User: The target is an acyl dehydratase from Actinomycetes, possibly one domain of it, and the binder is a small helical protein.
Target sequence: MTAPAPGVGDPLPSFSVVADEVRLFCYSALTWNPHRIHYDAPYAVEREGYPGLVVHGPFMSGLLLRGAQQWVAGRGRITGARSRSSVPAFSGESLTFVGEVTGVDGDLAELSVRLLRSDGAAACEGTVHVRLTCPSSSTPGSTPCTPPSGR
Starting binder sequence: MEETLLEKIKRLLETEDQQEIYQLAEEIVSELAKKYSRSQLFYLGRLLLALYEGDEKTADEMKEKLKNSPDNLSPEFIEAFIKEFEKKKNQ

Predicted starting complex, target first:
């Protein structure tokens, strides 16, 4: 199954995740991150003033990369990414991945990606760079990815 | 062929690429959460923390709780999982 050539404005497939308490604890353990705001609810609430456990910035960056990778599968590879956490997200919230193609130039594509809280605020946002296995077909004169048919 | 969970864990522990770490750690947690109960995940997380801290007593307790779990966590998986993290701690 061959994905169509990408165009600017194309949406990426979206998905939602609930980062519950146990996922956050396991993530802290796997990444050796001992910061108590991610797994110690009394500490997060009483000492730091958060409404609950804080989702790791790196965990959210991982979700952005998952969303980008789902789009990229079968059409190229990720060559770079950067992201930032803007507002905190908390355990139990539904986090929704959204993204779109923001640039295409030959065999290079750029994606804008975000992880949205239920109130619509972006908890994490980033840019992903992709090298396509087939260049965009939107500009004549590029070398076609698809070999000439054997007719 | 899809990469196994243990293969992902090995890559997580070997890589120095920050983006790869972020992606693999999230993937591993998501796969574990699909396959195992909340209490298995809790024991696994406590085991990892105990291995990191050198707390052998807690580590042994968590290994026993995982082995006695009624769910599908195989003893072979637990042993391989522990071996990979013990190698990392010893480096």
């Amino acid at each position: 199954m061959t994905a169509p050539a990408p165009g600017v404005g194309d949406p990426l497939p979206s998905f939602s995740v609930v980062a519950d308490e146990v996922r956050l604890f396991c993530y802290s353990a796997l990444t050796w991150n001992p910061h108590r705001i991610h797994y110690d609810a009394p500490y997060a609430v009483e000492r730091e003033g958060y409404p609950g456990l804080v989702v790791h910035g790196p965990f959210m960056s991982g979700l952005l990369l998952r969303g980008a990778q789902q789009w990229v599968a079968g059409r190229g590879r990720i060559t770079g990414a950067r992201s930032r956490s803007s507002v905190p997200a908390f355990s139990g919230e539904s986090l929704t991945f959204v993204g779109e193609v923001t640039g295409v130039d030959g065999d290079l594509a750029e994606l804008s990606v975000r992880l949205l809280r239920s109130d619509g605020a972006a908890a994490c946002e980033g840019t992903v760079h992709v090298r396509l296995t087939c260049p965009s077909s939107s500009t004549p004169g590029s070398t076609p990815c698809t070999p000439p048919s054997g007719r | 062929m899809e990469e196994t969970l243990l293969e992902k864990i090995k890559r997580l522990l070997e890589t120095e690429d920050q983006q790869e770490i972020y992606q693999l750690a999230e993937e591993i947690v998501s796969e574990l959460a699909k396959k195992y109960s909340r209490s298995q995940l809790f024991y696994l997380g406590r085991l990892l923390l105990a291995l990191y801290e050198g707390d052998e007593k807690t580590a042994d307790e968590m290994k026993e709780k995982l082995k006695n779990s009624p769910d599908n966590l195989s003893p072979e998986f637990i042993e391989a999982f522990i071996k990979e993290f013990e190698k990392k701690k010893n480096q």
How does the starting design sit on the target?

Expert: Everything here, structures and rankings alike, is computed by a model; nothing has been measured at the bench. In that model, the binder's helices 2 and 3 lie across two helical stretches of the target, E21 to T31 and P58 to R66. On binder helix 2, Q19's side chain hydrogen-bonds to the backbone of target A81, Y22 rests on target P58 and S61, and E26 forms a salt bridge with target R66 while touching target F59, G62 and L63. Further along, V29 meets target R23, C26 and Y27. On binder helix 3, R38 pairs with target D20, L41 covers target V22, F42 and R46 lie against target F25, and L48 covers target A29 and L30. Binder L12, I28 and F85 also meet target L30, while binder Y52 and K88 sit against target W32.

User: Take Q19→H+L41→W+F42→L+L48→V. Is that variant a stronger binder than the incumbent, here the starting design?

Expert: No, it is predicted to be weaker, so the starting design stays the incumbent. Binder H19 still touches target A81, but the hydrogen bond is gone. W41 moves from target V22 to C26, L42 from target F25 to V22, and V48 keeps target A29 but trades L30 for W32. The unmutated binder E26 also loses target F59. The missing hydrogen bond may contribute, though four mutations arrive together and none can be blamed alone.

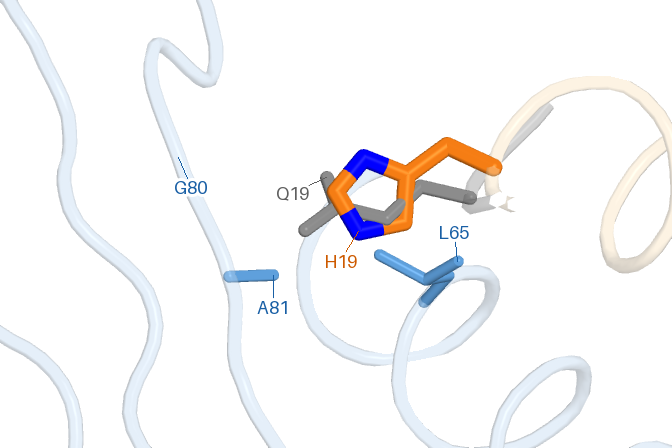
Q19→H beside the target's L65, G80 and A81, with the old side chain gray, the new one orange and the target blue. These views use one predicted model apiece and draw its polar contacts as dashes; the discussion ignores those that don't recur across predictions.

User: Is Y22→F+I28→E+F85→S a gain-of-affinity combination?

Expert: No, it is predicted to reduce affinity by a wide margin, and the incumbent stays. The model finds no placement it trusts, so there are no new contacts to compare. In the incumbent, binder Y22 rests on target P58 and S61, while I28 and F85 both meet target L30. A likely factor is that a charged glutamate and a small polar serine suit that greasy leucine poorly. The share owed to Y22→F is unknown.

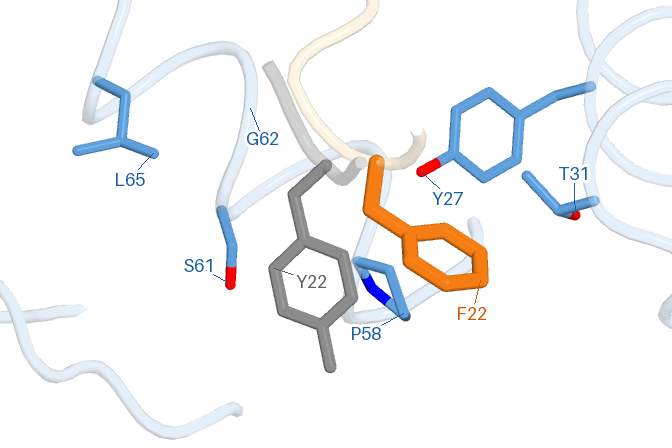
Y22→F near the target's Y27, P58, S61 and L65.

User: How would binding shift if the binder took on Y22→Q+Q23→L+R38→K?

Expert: It would probably not shift noticeably, so the incumbent is unchanged. Binder Q22 keeps target P58 but gives up S61. L23 keeps target L65 and adds R66. K38 retains both the salt bridge to target D20 and the contact with V22, plausibly because lysine carries the same positive charge as arginine. Elsewhere, binder E26 loses target F59 and L48 loses L30, while F85 picks up target A29 and L49 picks up Y39.

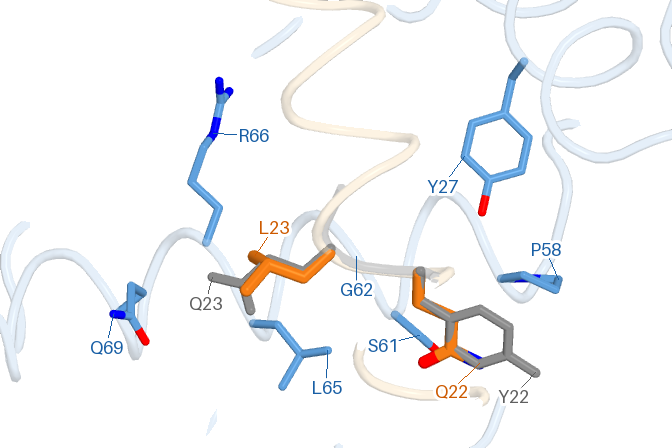
Y22→Q and Q23→L near the target's P58, S61, L65 and R66.

User: Is the interaction likely to be reinforced by L12→I+E26→Q+K88→R?

Expert: No, it is likely undermined, and badly; the incumbent holds. Again no trustworthy placement emerges, so only the old contacts can be read. Binder L12 lies on target L30, K88 on target W32, and E26 sits amid target F59, G62 and L63 while pairing with R66. Glutamine has no charge to offer that arginine, which may matter most, since the other two mutations are milder. That remains an inference, as the three are never separated.

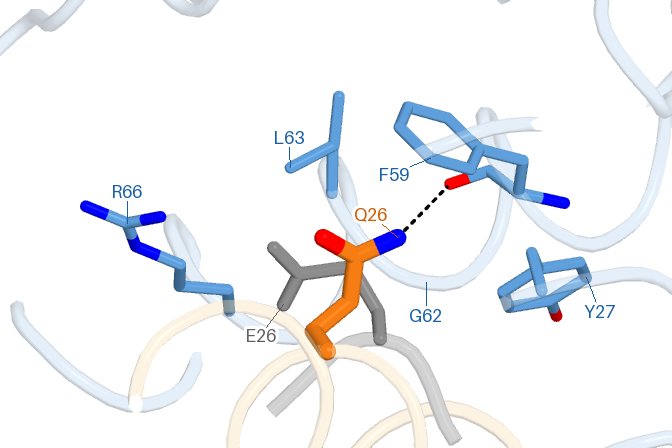
E26→Q near the target's F59, G62, L63 and R66.

User: What about Q19→A+Y22→F+R46→P? Is this variant a stronger binder than the incumbent?

Expert: No, it is predicted to be far weaker, and the incumbent stays. The model gives no reliable pose for it. What is at stake is binder Q19's side-chain hydrogen bond to the backbone of target A81, Y22's contact with target P58 and S61, and R46's with target F25. Proline tends to break helices, so placing one in binder helix 3 is a plausible cause, but alanine's inability to make the Q19 hydrogen bond could also contribute.

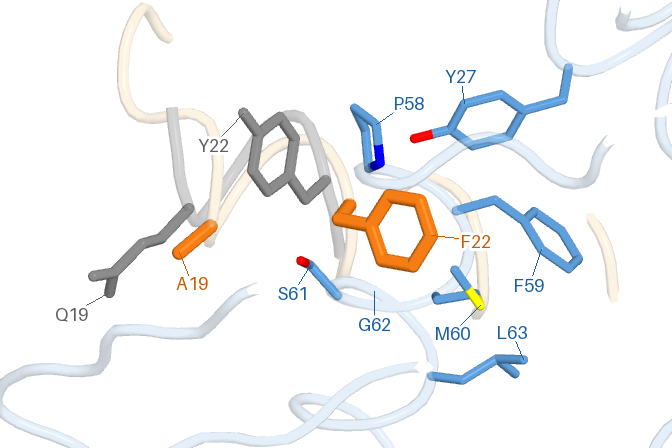
Y22→F and Q19→A, with the variant laid onto the earlier design's pose, near the target's Y27, P58, S61 and G62.

User: Would Q19→R+E26→P+S30→D bring a gain of affinity?

Expert: No, it is predicted to cut affinity heavily. The incumbent remains, and the variant has no dependable pose to inspect. Before the change, binder Q19 holds the backbone of target A81, E26 pairs with target R66, and S30 only grazes that same arginine. E26→P removes a charged partner and puts a helix breaker into binder helix 2, which probably hurts. How much Q19→R or S30→D adds cannot be told.

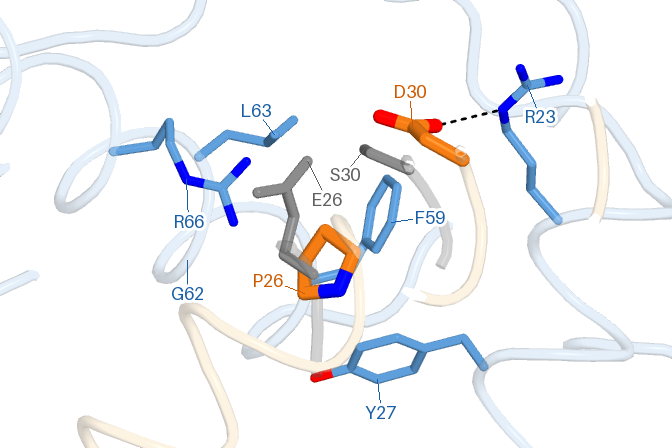
E26→P and S30→D near the target's R23, F59, L63 and R66.

User: How would binding respond to Q23→M+L48→Q+F85→M?

Expert: It would probably stay about the same, and the incumbent is kept. Binder M23 holds target L65 and reaches Q69. Q48 makes a side-chain hydrogen bond to the backbone of target A29, still touches that residue, and swaps target L30 for W32. M85 makes the same swap. Among unmutated binder residues, R38 changes its salt bridge from target D20 to E21 and also touches E21, Q19 gains target L65, and E26 loses G62. Gains and losses may simply offset each other.

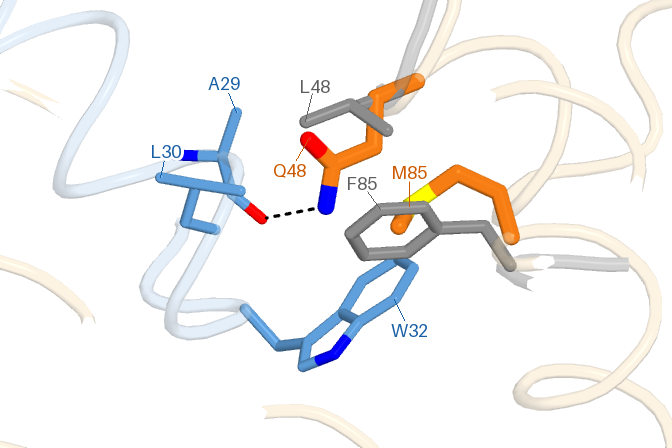
L48→Q and F85→M near the target's A29, L30 and W32.

User: Is Y22→M+E26→N+K88→G likely to reinforce the interaction?

Expert: No, it is likely to undermine it severely, so the incumbent stands. No credible pose is available. The incumbent's Y22 rests on target P58 and S61, its E26 pairs with target R66, and its K88 lies against target W32. Asparagine is shorter than glutamate and uncharged, so it cannot replace that salt bridge, a reasonable suspect here. Glycine also leaves nothing at position 88 to cover the tryptophan, and the effects cannot be split.

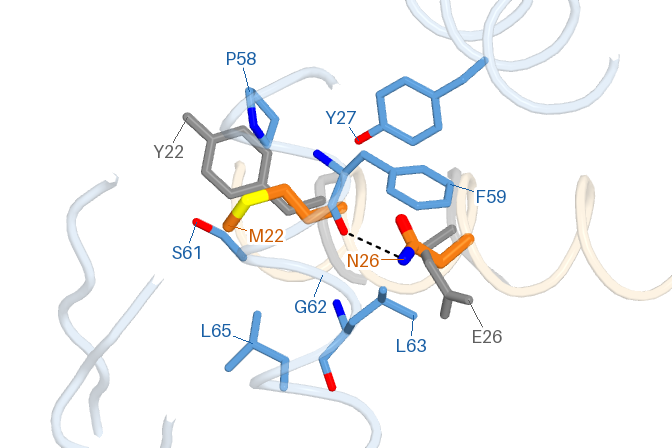
E26→N and Y22→M near the target's P58, F59, S61 and L63.

User: Consider S30→H+F42→M+G45→M. Is it a stronger binder than the incumbent?

Expert: Yes, it is predicted to be far stronger, and it becomes the incumbent. Binder G45 merely skims target F25, C26 and A29; M45 sits firmly against all of them and reaches L30. H30 now lies on target R66, which S30 only grazed, and M42 keeps target F25 while adding V22. Binder L49 gains target W32, though L12 and L48 lose L30. Covering more of the greasy surface where glycine has no side chain probably helps, but the three mutations are not tested apart.

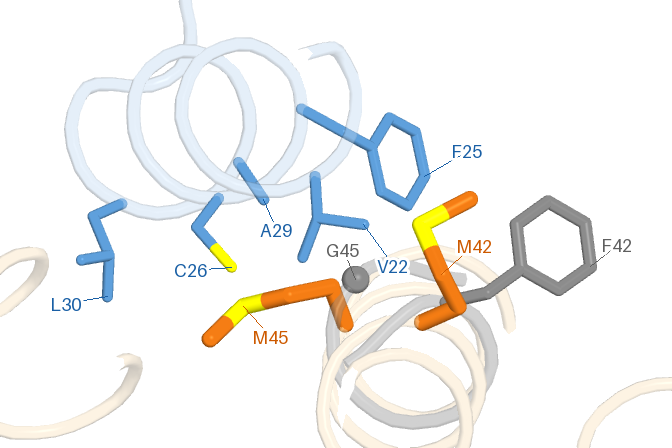
G45→M and F42→M near the target's V22, F25, C26, A29 and L30.

User: On that new incumbent, does L13→V+L51→I+E86→R raise affinity?

Expert: Yes, affinity is predicted to improve, and this variant takes over as the incumbent. None of the three positions has a steady contact with the target before or after, so any effect is indirect. Around them, binder L12 and L48 regain target L30, and Y22 exchanges its contact with target S61 for a hydrogen bond from its own backbone to target Y27. These shifts don't clearly explain the gain.

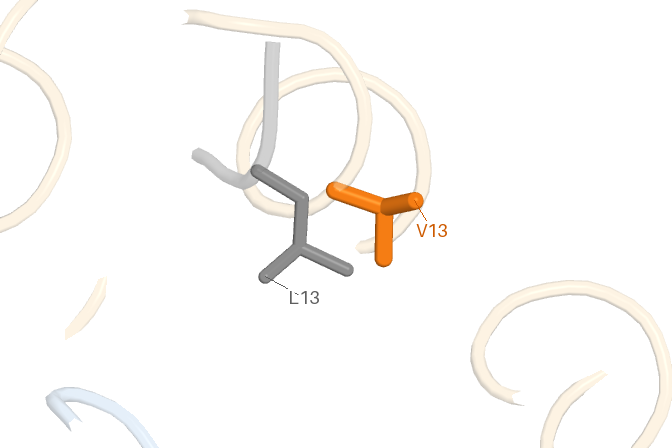
L13→V on binder helix 1, with no target residue close enough to be drawn.

User: How would binding shift with L41→A+L49→P+Y52→N?

Expert: It would likely weaken sharply, so the incumbent stays. Binder A41 loses target V22 and only brushes C26. P49 gives up target F25, A29 and W32, and N52 gives up W32. The whole binder also settles differently: R38 loses its salt bridge to target D20 and its contact with V22, and Y22 loses its backbone hydrogen bond to Y27. Losing so much hydrophobic and aromatic bulk from helix 3 is a likely reason, with the proline perhaps adding to it.

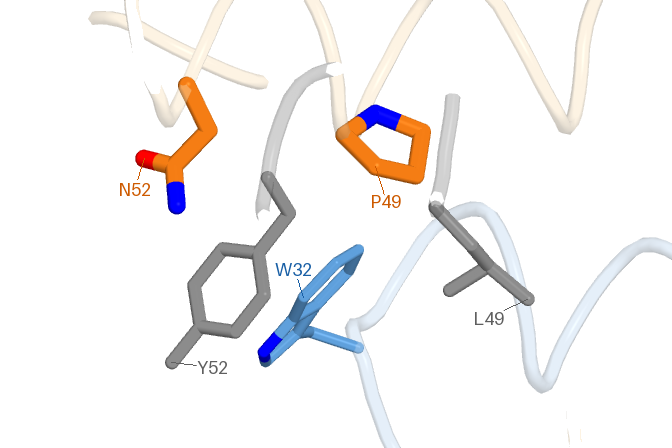
L49→P and Y52→N near the target's W32, with the old binder laid onto the new pose.

User: Is the interaction likely to be reinforced by Y22→A+Q23→L+V29→T+A33→V?

Expert: Yes, it is likely reinforced, and this variant becomes the incumbent. Binder A22 keeps target P58 but loses the backbone hydrogen bond to Y27. L23 holds target L65 and adds R66, T29 keeps target R23 and C26 but drops Y27, and V33 stays on R23. Elsewhere, Q19 touches target A81 again and R38 moves its salt bridge from target D20 to E21, while M42 loses V22 and M45 loses L30. With gains and losses this mixed, the contacts don't account for the improvement.

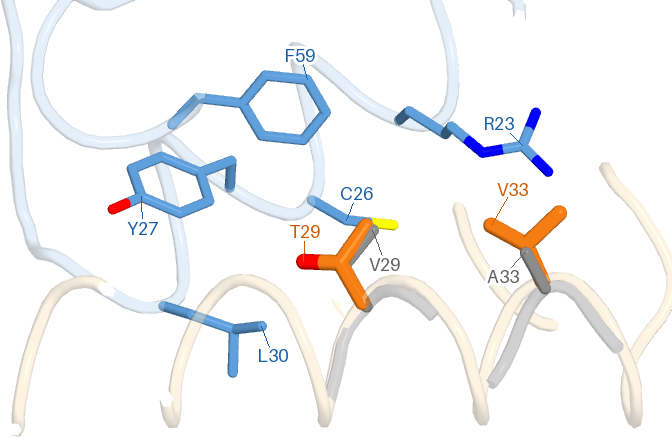
V29→T and A33→V near the target's R23, C26 and Y27.

User: Is the L23→G+L49→F+F85→N+K89→R variant a stronger binder than this incumbent?

Expert: No, it is predicted to be about equivalent, so the incumbent is retained. Binder G23 only grazes target G62 and L65. F49 keeps target F25 and A29 and adds S28 and P34. N85 loses target L30 and W32, and R89 loses a faint touch on W32. Binder H30 gains a hydrogen bond to target R66, while E26 no longer lies against that arginine. The larger aromatic at 49 may make up for what 23 and 85 give away.

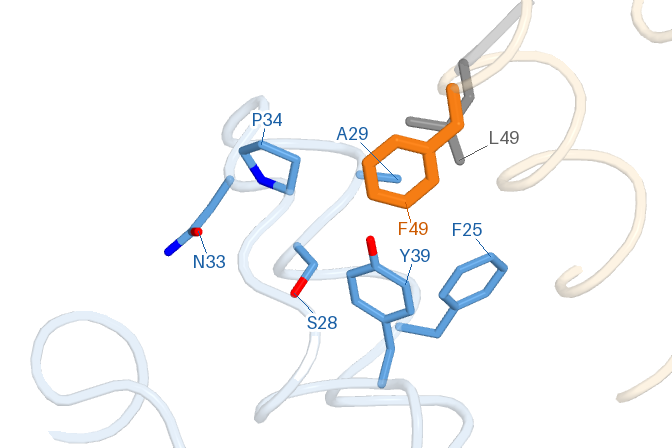
L49→F near the target's F25, S28, A29 and P34.

User: Is Q19→N+M42→I+N90→A a gain-of-affinity set?

Expert: No, affinity is predicted to be about unchanged, and the incumbent stays. Binder N19 still hydrogen-bonds through its side chain to the backbone of target A81, though it now rests on target L65 instead of A81. I42 just grazes target F25, and position 90 touches nothing either way. Binder R38 loses its salt bridge to target E21. Asparagine has the same amide group as glutamine, which probably explains why that hydrogen bond survives.

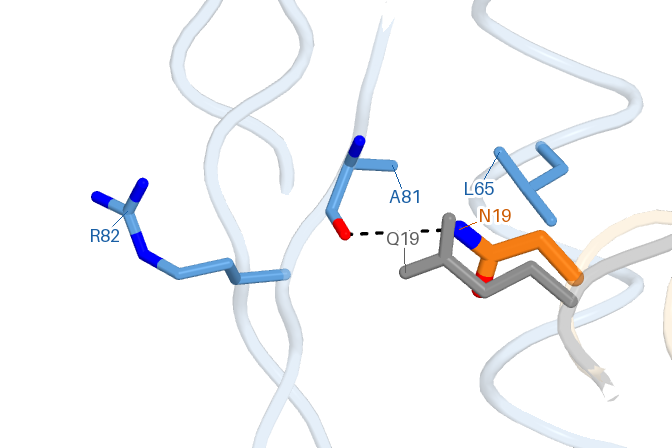
Q19→N near the target's L65, A81 and R82.

User: How would binding change if the binder took on Q19→D+I21→L+A22→I+M45→P?

Expert: It would likely weaken by a large margin, leaving the incumbent in place. Binder D19 loses the hydrogen bond and only skims target L65 and A81. L21 loses a light touch on target Y27 and T31. I22 keeps target P58, adds S61 and gains a backbone hydrogen bond to Y27. P45 keeps target F25 and C26 but loses A29. Binder L48 drops target L30 and W32, while H30 gains a hydrogen bond to R66, L49 gains Y39 and K89 gains W32. Many contacts survive, so they don't explain the size of the drop; a helix-breaking proline in helix 3 may.

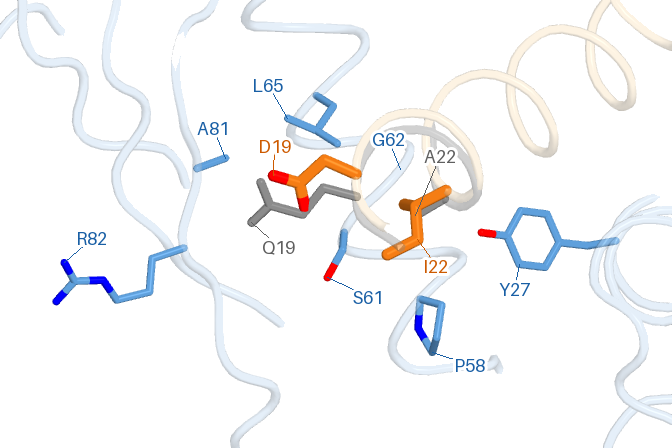
A22→I and Q19→D near the target's Y27, P58, S61, L65 and A81.

User: Which design is best overall?

Expert: The incumbent that carries Y22→A+Q23→L+V29→T+A33→V on top of the two earlier accepted sets. It is predicted to bind far more strongly than the start.
Final binder sequence: MEETLLEKIKRLVETEDQQEIALLAEEITHELVKKYSRSQLMYLMRLLLAIYEGDEKTADEMKEKLKNSPDNLSPEFIEAFIKEFRKKKNQ

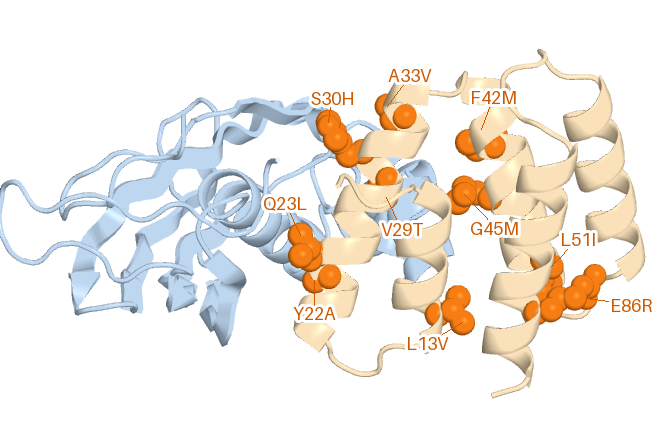
The whole final complex, with the target pale blue, the binder pale orange and the side chains that differ from the start shown as orange spheres.

User: So what does this target want from a binder?

Expert: The predictions favor two intact binder helices with a greasy face and a few well-placed polar groups. At binder 19 they favor a side-chain amide: glutamine or asparagine keeps the hydrogen bond to the backbone of target A81, while every set with histidine, alanine, arginine or aspartate there ranks lower. At 26 they favor glutamate facing target R66; glutamine, asparagine and proline all appear in sets that fall far, though never alone. Position 38 wants a positive charge near target D20 and E21, and lysine seems to serve as well as arginine.

Along helix 3, hydrophobic side chains at 41, 45 and 49 suit target V22, F25, C26 and A29, with methionine at 45 part of the largest predicted gain. Tyrosine at 52 covers target W32, and its loss comes only within a failing set. Positions 23 and 85 look forgiving, though serine at 85 appears in a failing set. Position 22 doesn't need its tyrosine, since alanine sits in an improved design.

What to avoid is proline within helices 2 and 3, since every set containing one is predicted to fall far, and probably a charge at 28 against target L30. Because mutations came in groups, these remain leanings to test one at a time.